# Fitting a minibinder to a stress responsive protein

How does a small protein grip a surface that mixes greasy and polar chemistry? The target, a stress responsive protein from Oceanospirillales, presents helices and strands where isoleucine, leucine and tyrosine lie among glutamine, histidine and aspartate. A binder must cover the nonpolar groups without leaving polar ones buried and unpaired.

Target sequence: MIRHVVLFKVRPEVAAADFNILMQEIADLESSVSGFISFEHGPNQTPETRDQGYNYGFVLTLASWVDLDAYQNNSRHQITGAKLIAACNSNYDGLLVFDMEV

Starting binder, 92 residues: GLEELLEKFMSPDLIEVFYEALEKLGSSSVAEKVKEIVAELLALGASRPDGKVTKEEFDEKMERVRKLLEENGKGEHANEFDAILAFVFFPV

Predicted complex (target, then binder):
């Protein structure tokens, strides 16, 4: 199984409700992406100071590397992904991606 | 051409988003110049076996788009083009 972890530096002017709409768009991909196992997301609630400015994150669990590739190439996700990048400080540089096999 | 390159890298839905972003510029001459730069970026990716560009190559093209838009009073649109193209080459 693959944990696709993405952390965001969400722009302060982006309303939490608007960003949550983007999270719901990813959640809705379960019906069109094979091997979509689970999706968890939320604001960074750490009391620690070593957050590097990342204030939001998700964990997407997929059955395989092939399923991750299909997720990344999904036509609906391409639109959602562009919106996610636009919602971050420094656009793409405001995202951190960490993929691990479990 | 640009249309062929767009079809190689983008879904039909993302292509529509890209053309909508061009329409928002409100200037066909500025839109054509943006298209030229984007075509260069996509052609660079298409020349590679893996379809990839480096971050430096991507940033160089996007800085040219930003400068062009700013010179024409359209600088508020630059981030949208950057985000659309960033997902193509660095998906999340």

The structures and outcomes here are all predictions, not measurements. Each step makes one or more swaps in the template, the best design so far, and is judged against it.

## Binder helix 5 and the loops

Problem 1. Would A83M, in binder helix 5, hurt how this binder sticks to the target?

Solution. Yes, it is predicted to hurt. Binder A83 rests against target I85 and A86, and with methionine no reliable complex emerges. The long side chain probably lacks room.

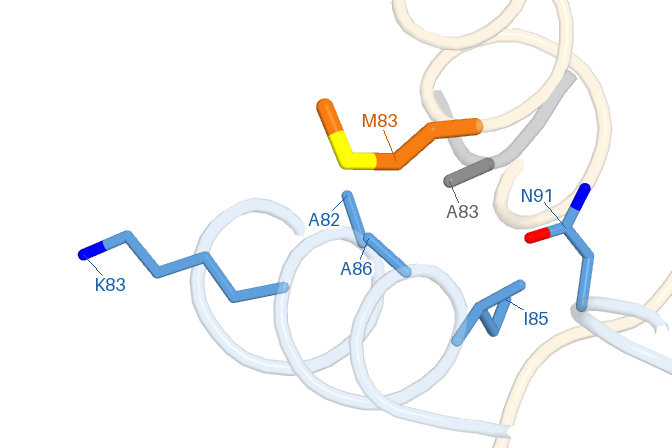
A83M near target I85 and A86, with the old side chain gray, the new one orange and target residues blue. Only one of the repeated predictions is pictured each time, with dashes for its possible hydrogen bonds; the description keeps to bonds found in a majority of the models.

Problem 2. If A83S were made instead, would binding suffer?

Solution. No, it should hold steady. Serine keeps alanine's contacts, suggesting that a small side chain fits even with a hydroxyl. Binder N79 adds a hydrogen bond to target N91, while binder V17 and F87 lose target I79 and A82, respectively. The template stays.

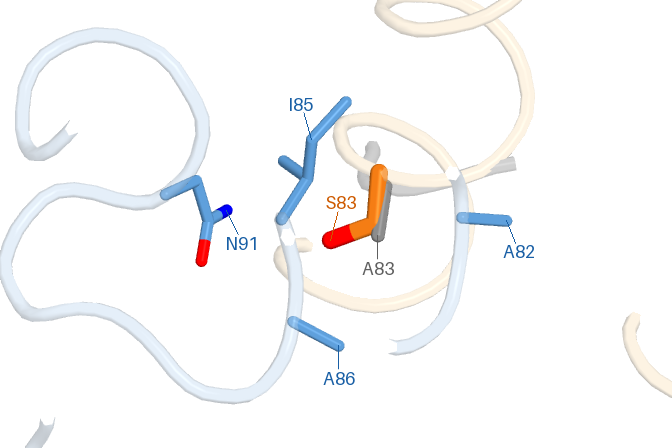
A83S beside target A82, I85 and A86.

Problem 3. Does a variant with the loop swaps S11N and V92L bind more tightly than the template?

Solution. No, less tightly, by prediction. Binder S11 touches target S75 and hydrogen-bonds to Q78. Binder V92 bonds through its backbone to target H4 and Y71 and nestles against L95 and V97. The variant has no dependable placement, and either larger side chain could be responsible.

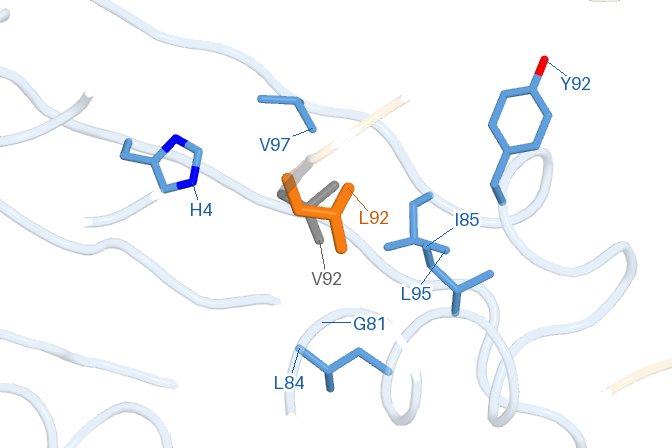
V92L among target H4, L95 and V97.

Problem 4. Does M10R, in the loop after binder helix 1, improve or worsen binding?

Solution. It is expected to worsen it. Methionine only grazes target Q78, yet arginine leaves the binding arrangement uncertain. So faint a contact does not explain the loss.

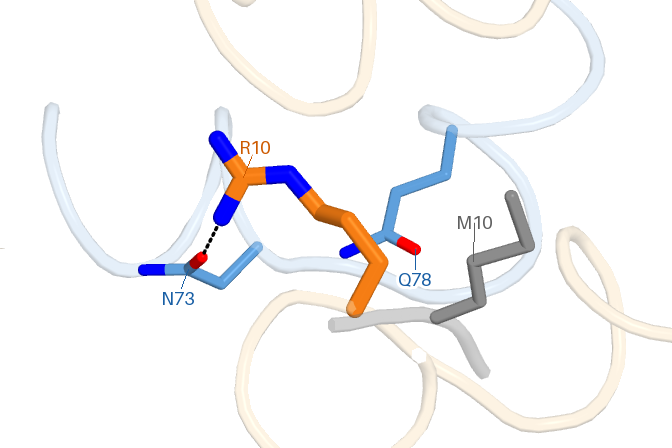
M10R near target N73 and Q78.

## The helical face around target Q78

Problem 5. What does F87D, in binder helix 5, do to affinity?

Solution. It raises predicted affinity greatly. Phenylalanine lies across target H77, Q78, G81, A82 and I85. Aspartate gives up H77 and I85 but hydrogen-bonds to the target's A82 backbone. The backbones of binder F9 and P91 gain bonds to target Q78 and Q72, respectively, though binder V17 loses I79. A smaller, polar group may let the partners settle together better. This becomes the template.

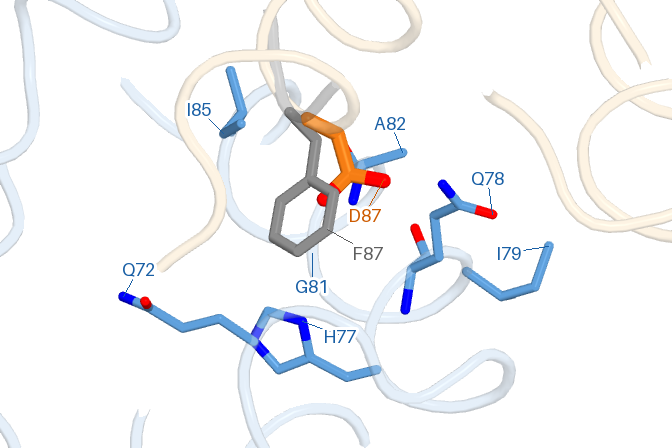
F87D facing target H77, Q78, G81 and A82.

Problem 6. Does L14M, in binder helix 2, reduce affinity?

Solution. No, predicted affinity seems steady. Both side chains lean on target Q78 and I79, so either medium-sized nonpolar residue apparently serves. Leucine stays.

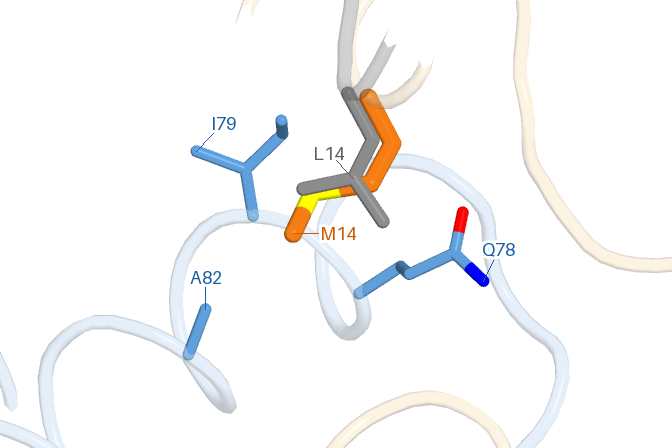
L14M against target Q78 and I79.

Problem 7. Would F9H in binder helix 1, with V88P in helix 5, hurt binding?

Solution. Yes, it is predicted to hurt badly. Binder position 9 goes from a backbone hydrogen bond with target Q78 to a glancing touch. Position 88 has no lasting target contact either way, but proline may distort its helix. Binder A86 loses target I85 and binder P91 its bond to Q72, although binder D59 gains one to target Y92.

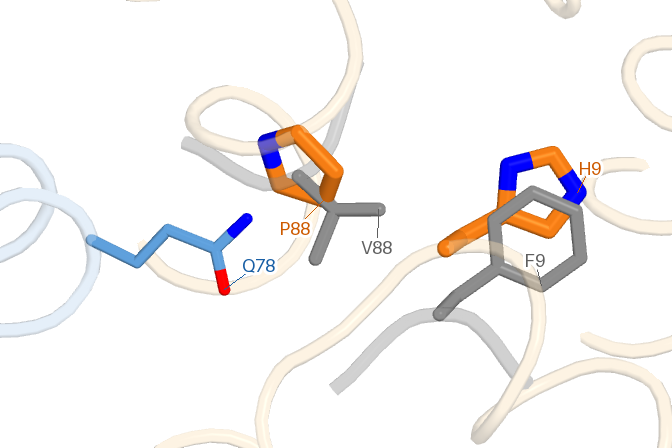
F9H and V88P, with target Q78.

Problem 8. If V17M in binder helix 2 and A86I in helix 5 were made, would binding suffer?

Solution. Yes, modelled binding suffers greatly. Binder position 17 shifts from brushing target I79 to brushing A82 and K83. Isoleucine keeps alanine's contacts with target I85 and Y92, but the salt bridge from binder K55 to target D93 disappears. Added bulk at either site may displace the binder.

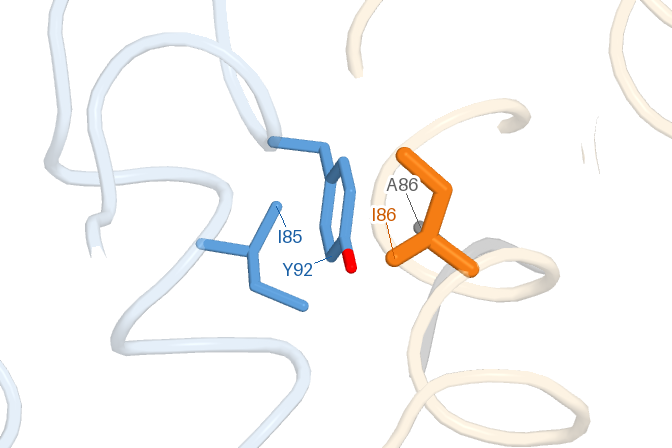
A86I beside target I85 and Y92.

## The binder's tail and neighbouring contacts

Problem 9. Does the variant with F90L and P91Y, both in the binder's tail, bind more tightly?

Solution. No, it is predicted to bind far less tightly. Binder F90 lies against target Y92, while P91 touches target Q72 and bonds to it through the backbone. No trustworthy complex emerges after the swaps. Losing either the aromatic ring or proline's rigidity could unsettle the tail.

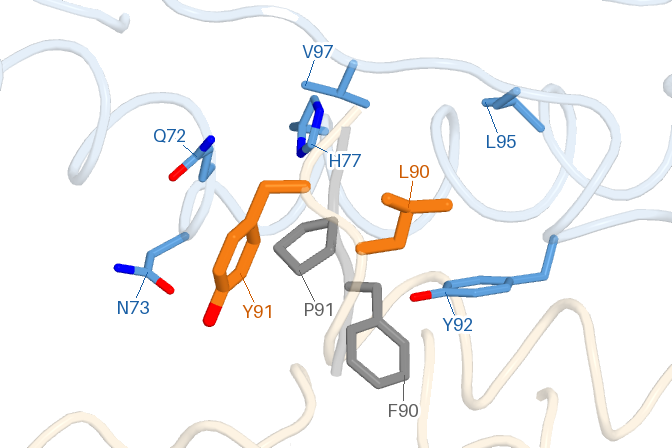
F90L and P91Y near target Q72 and Y92.

Problem 10. Does A86P in binder helix 5, with F90Y in the tail, improve or worsen binding?

Solution. It worsens computed binding sharply. Both original residues touch target Y92, and binder A86 also meets I85. The variant cannot be placed with confidence. Proline, lacking a backbone NH, may disrupt the helix, but the new hydroxyl cannot be cleared of blame.

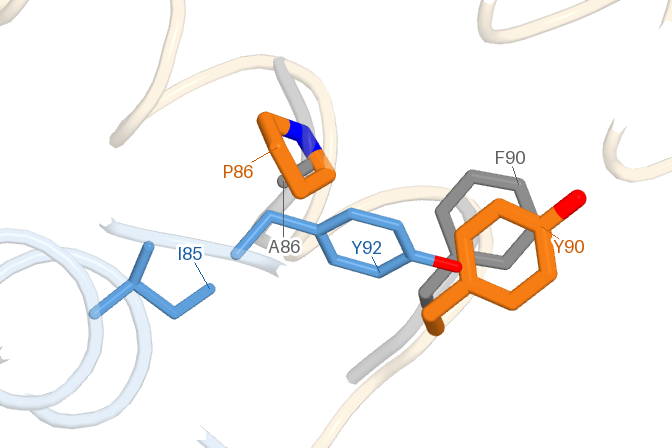
A86P and F90Y near target I85 and Y92.

Problem 11. What do D13F and L14N in binder helix 2, with P91S in the tail, do to affinity?

Solution. They lower predicted affinity steeply. Binder D13 and L14 cover target I79, L14 also meets Q78, and P91 holds target Q72. No convincing arrangement survives. A bulky ring, a lost greasy side chain or a looser tail could each contribute.

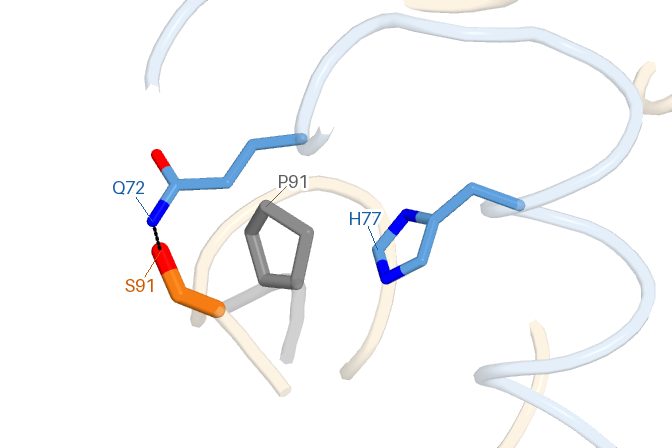
P91S near target Q72 and H77.

Problem 12. Does V92H, at the binder's tip, reduce affinity?

Solution. Yes, predicted affinity decreases. Histidine keeps target L95 and reaches H77, G81, I85 and Y92, but the backbone now bonds to H77 instead of H4 and Y71. Binder P91's backbone bond switches from target Q72 to Y92, and binder K55 stops touching Y92. The larger, polar ring appears to pull the tail from a better seat.

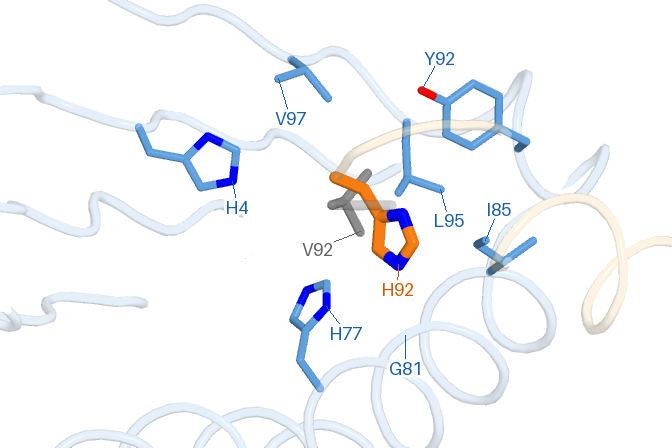
V92H among target H4, H77, I85, Y92 and L95.

Problem 13. Would the binder loop swap M10Y, with I84V in helix 5, hurt binding?

Solution. Yes, it should hurt severely. The original residues only skim target Q78 and A82, respectively, yet the variant has no reliable placement. These contacts leave the result unexplained.

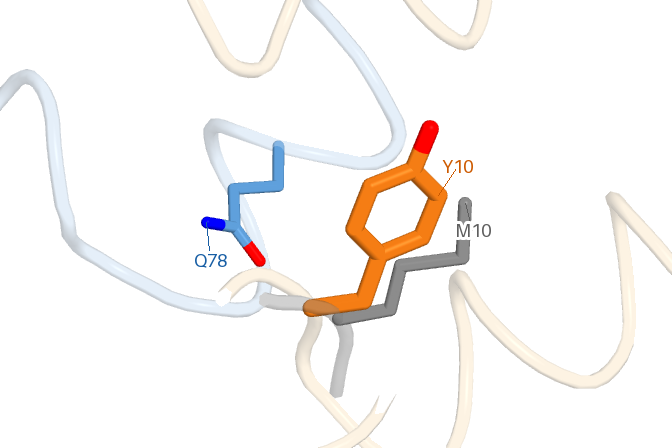
M10Y near target Q78.

## The binder's helices and the patch around target Y92

Problem 14. If L44I in binder helix 3, plus F81L and A83S in helix 5, were made, would binding suffer?

Solution. No, modelled binding actually improves. Binder positions 44 and 81 have no persistent target contact before or after. Serine retains target I85 and A86, while binder A86 loses target Y92. A83S alone is neutral on the earlier template, so internal repacking may contribute, but the contacts do not show why the trio helps. All three swaps enter the template.

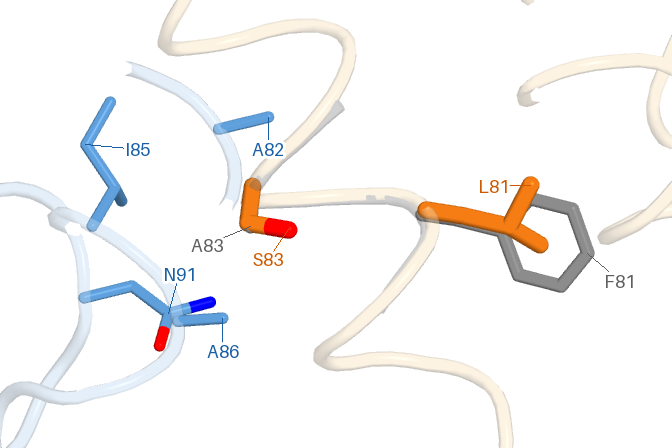
A83S and F81L, with target A82, I85 and A86.

Problem 15. Does a variant with D13Y in binder helix 2, S83M in helix 5 and P91S in the tail bind more tightly?

Solution. No, far less tightly, by prediction. The original residues meet target I79, the I85 and A86 pair, and Q72, respectively. The variant yields no credible complex. Crowding at binder position 83 would agree with the first step, though the other swaps may matter too.

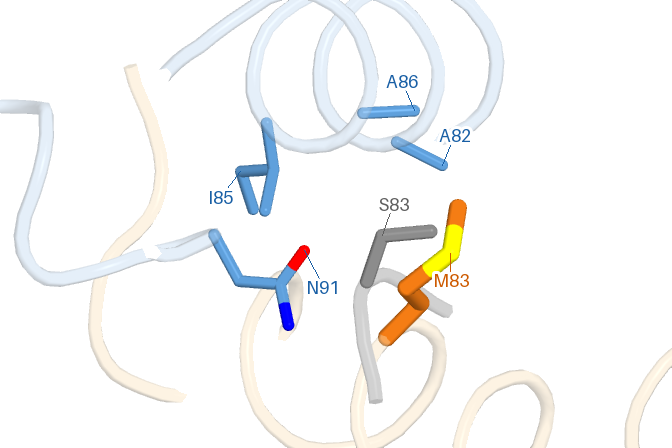
S83M beside target I85 and A86.

Problem 16. Do D82Q and D87Q, both in binder helix 5, improve or worsen binding?

Solution. They are predicted to improve it. Binder position 82 trades its hydrogen bond with target N91 for packing against it. Position 87 keeps target Q78, G81 and A82, but bonds to H77 instead of the A82 backbone. Binder V17 regains target I79, and binder F58 and D59 engage target Y92, while the backbone bonds from binder F9 and P91 lapse. Glutamine's longer reach and lack of charge may suit this surface, though neither swap is isolated. Both join the template.

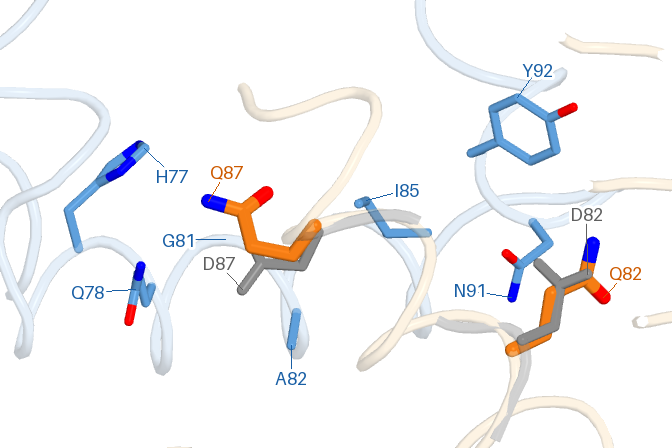
D82Q and D87Q near target H77, A82 and N91.

Problem 17. What do K55E and D59L, in binder helix 4, do to affinity?

Solution. They lower expected affinity greatly. Glutamate still touches target Y92 but forfeits lysine's salt bridge to D93. Leucine removes a negative charge near D93, yet also loses aspartate's hydrogen bond to Y92. Binder V17 leaves target I79, and binder Q87 adds a bond to the target's H77 backbone. The lost polar pairings probably outweigh any gains.

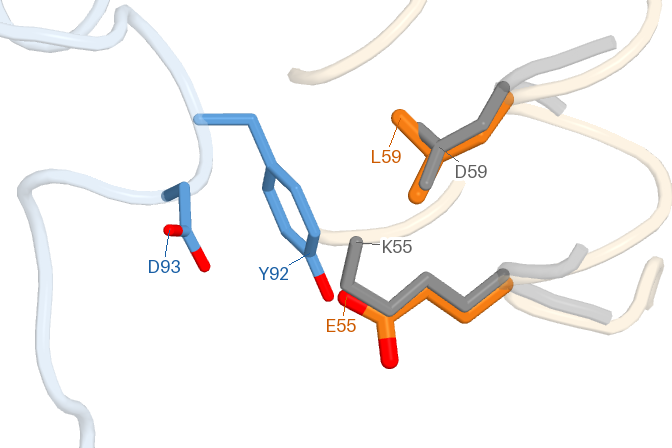
K55E and D59L facing target Y92 and D93.

## What this target wants

The best design comes from step 16. It carries L44I, F81L, D82Q, A83S and F87Q, and is predicted to bind far better than the start.

Final binder: GLEELLEKFMSPDLIEVFYEALEKLGSSSVAEKVKEIVAELLAIGASRPDGKVTKEEFDEKMERVRKLLEENGKGEHANELQSILAQVFFPV

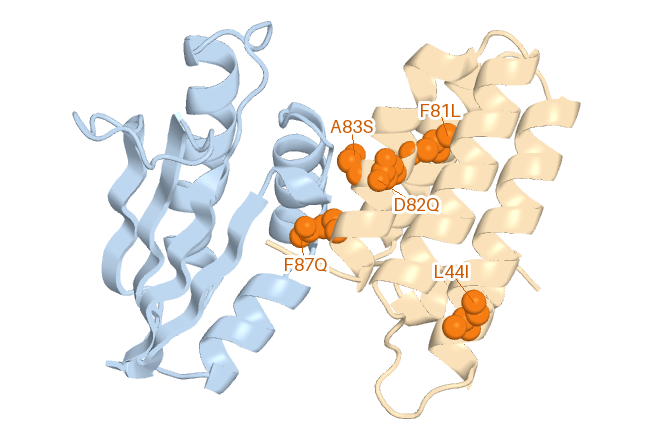
The final complex, with the target pale blue, the binder pale orange and side chains that differ from the start as orange spheres.

The predictions favor a close fit along binder helix 5: alanine or serine at 83, against target I85 and A86, and a polar residue rather than phenylalanine at 87. Glutamine at 87 does best, tested together with glutamine at 82. They also favor valine over histidine at the binder's tip, with its backbone bonded to target H4 and Y71, and accept leucine or methionine at 14.

Other preferences rest on combined swaps and are less certain. They include keeping binder S11 at target Q78, a small residue at 86, aromatic F90 and rigid P91 in the tail, and positive K55 with hydrogen-bonding D59 opposite target D93 and Y92. The predictions argue against bulk at binder position 83 and arginine at 10 and, more tentatively, against proline in helix 5 or a negative charge at 55.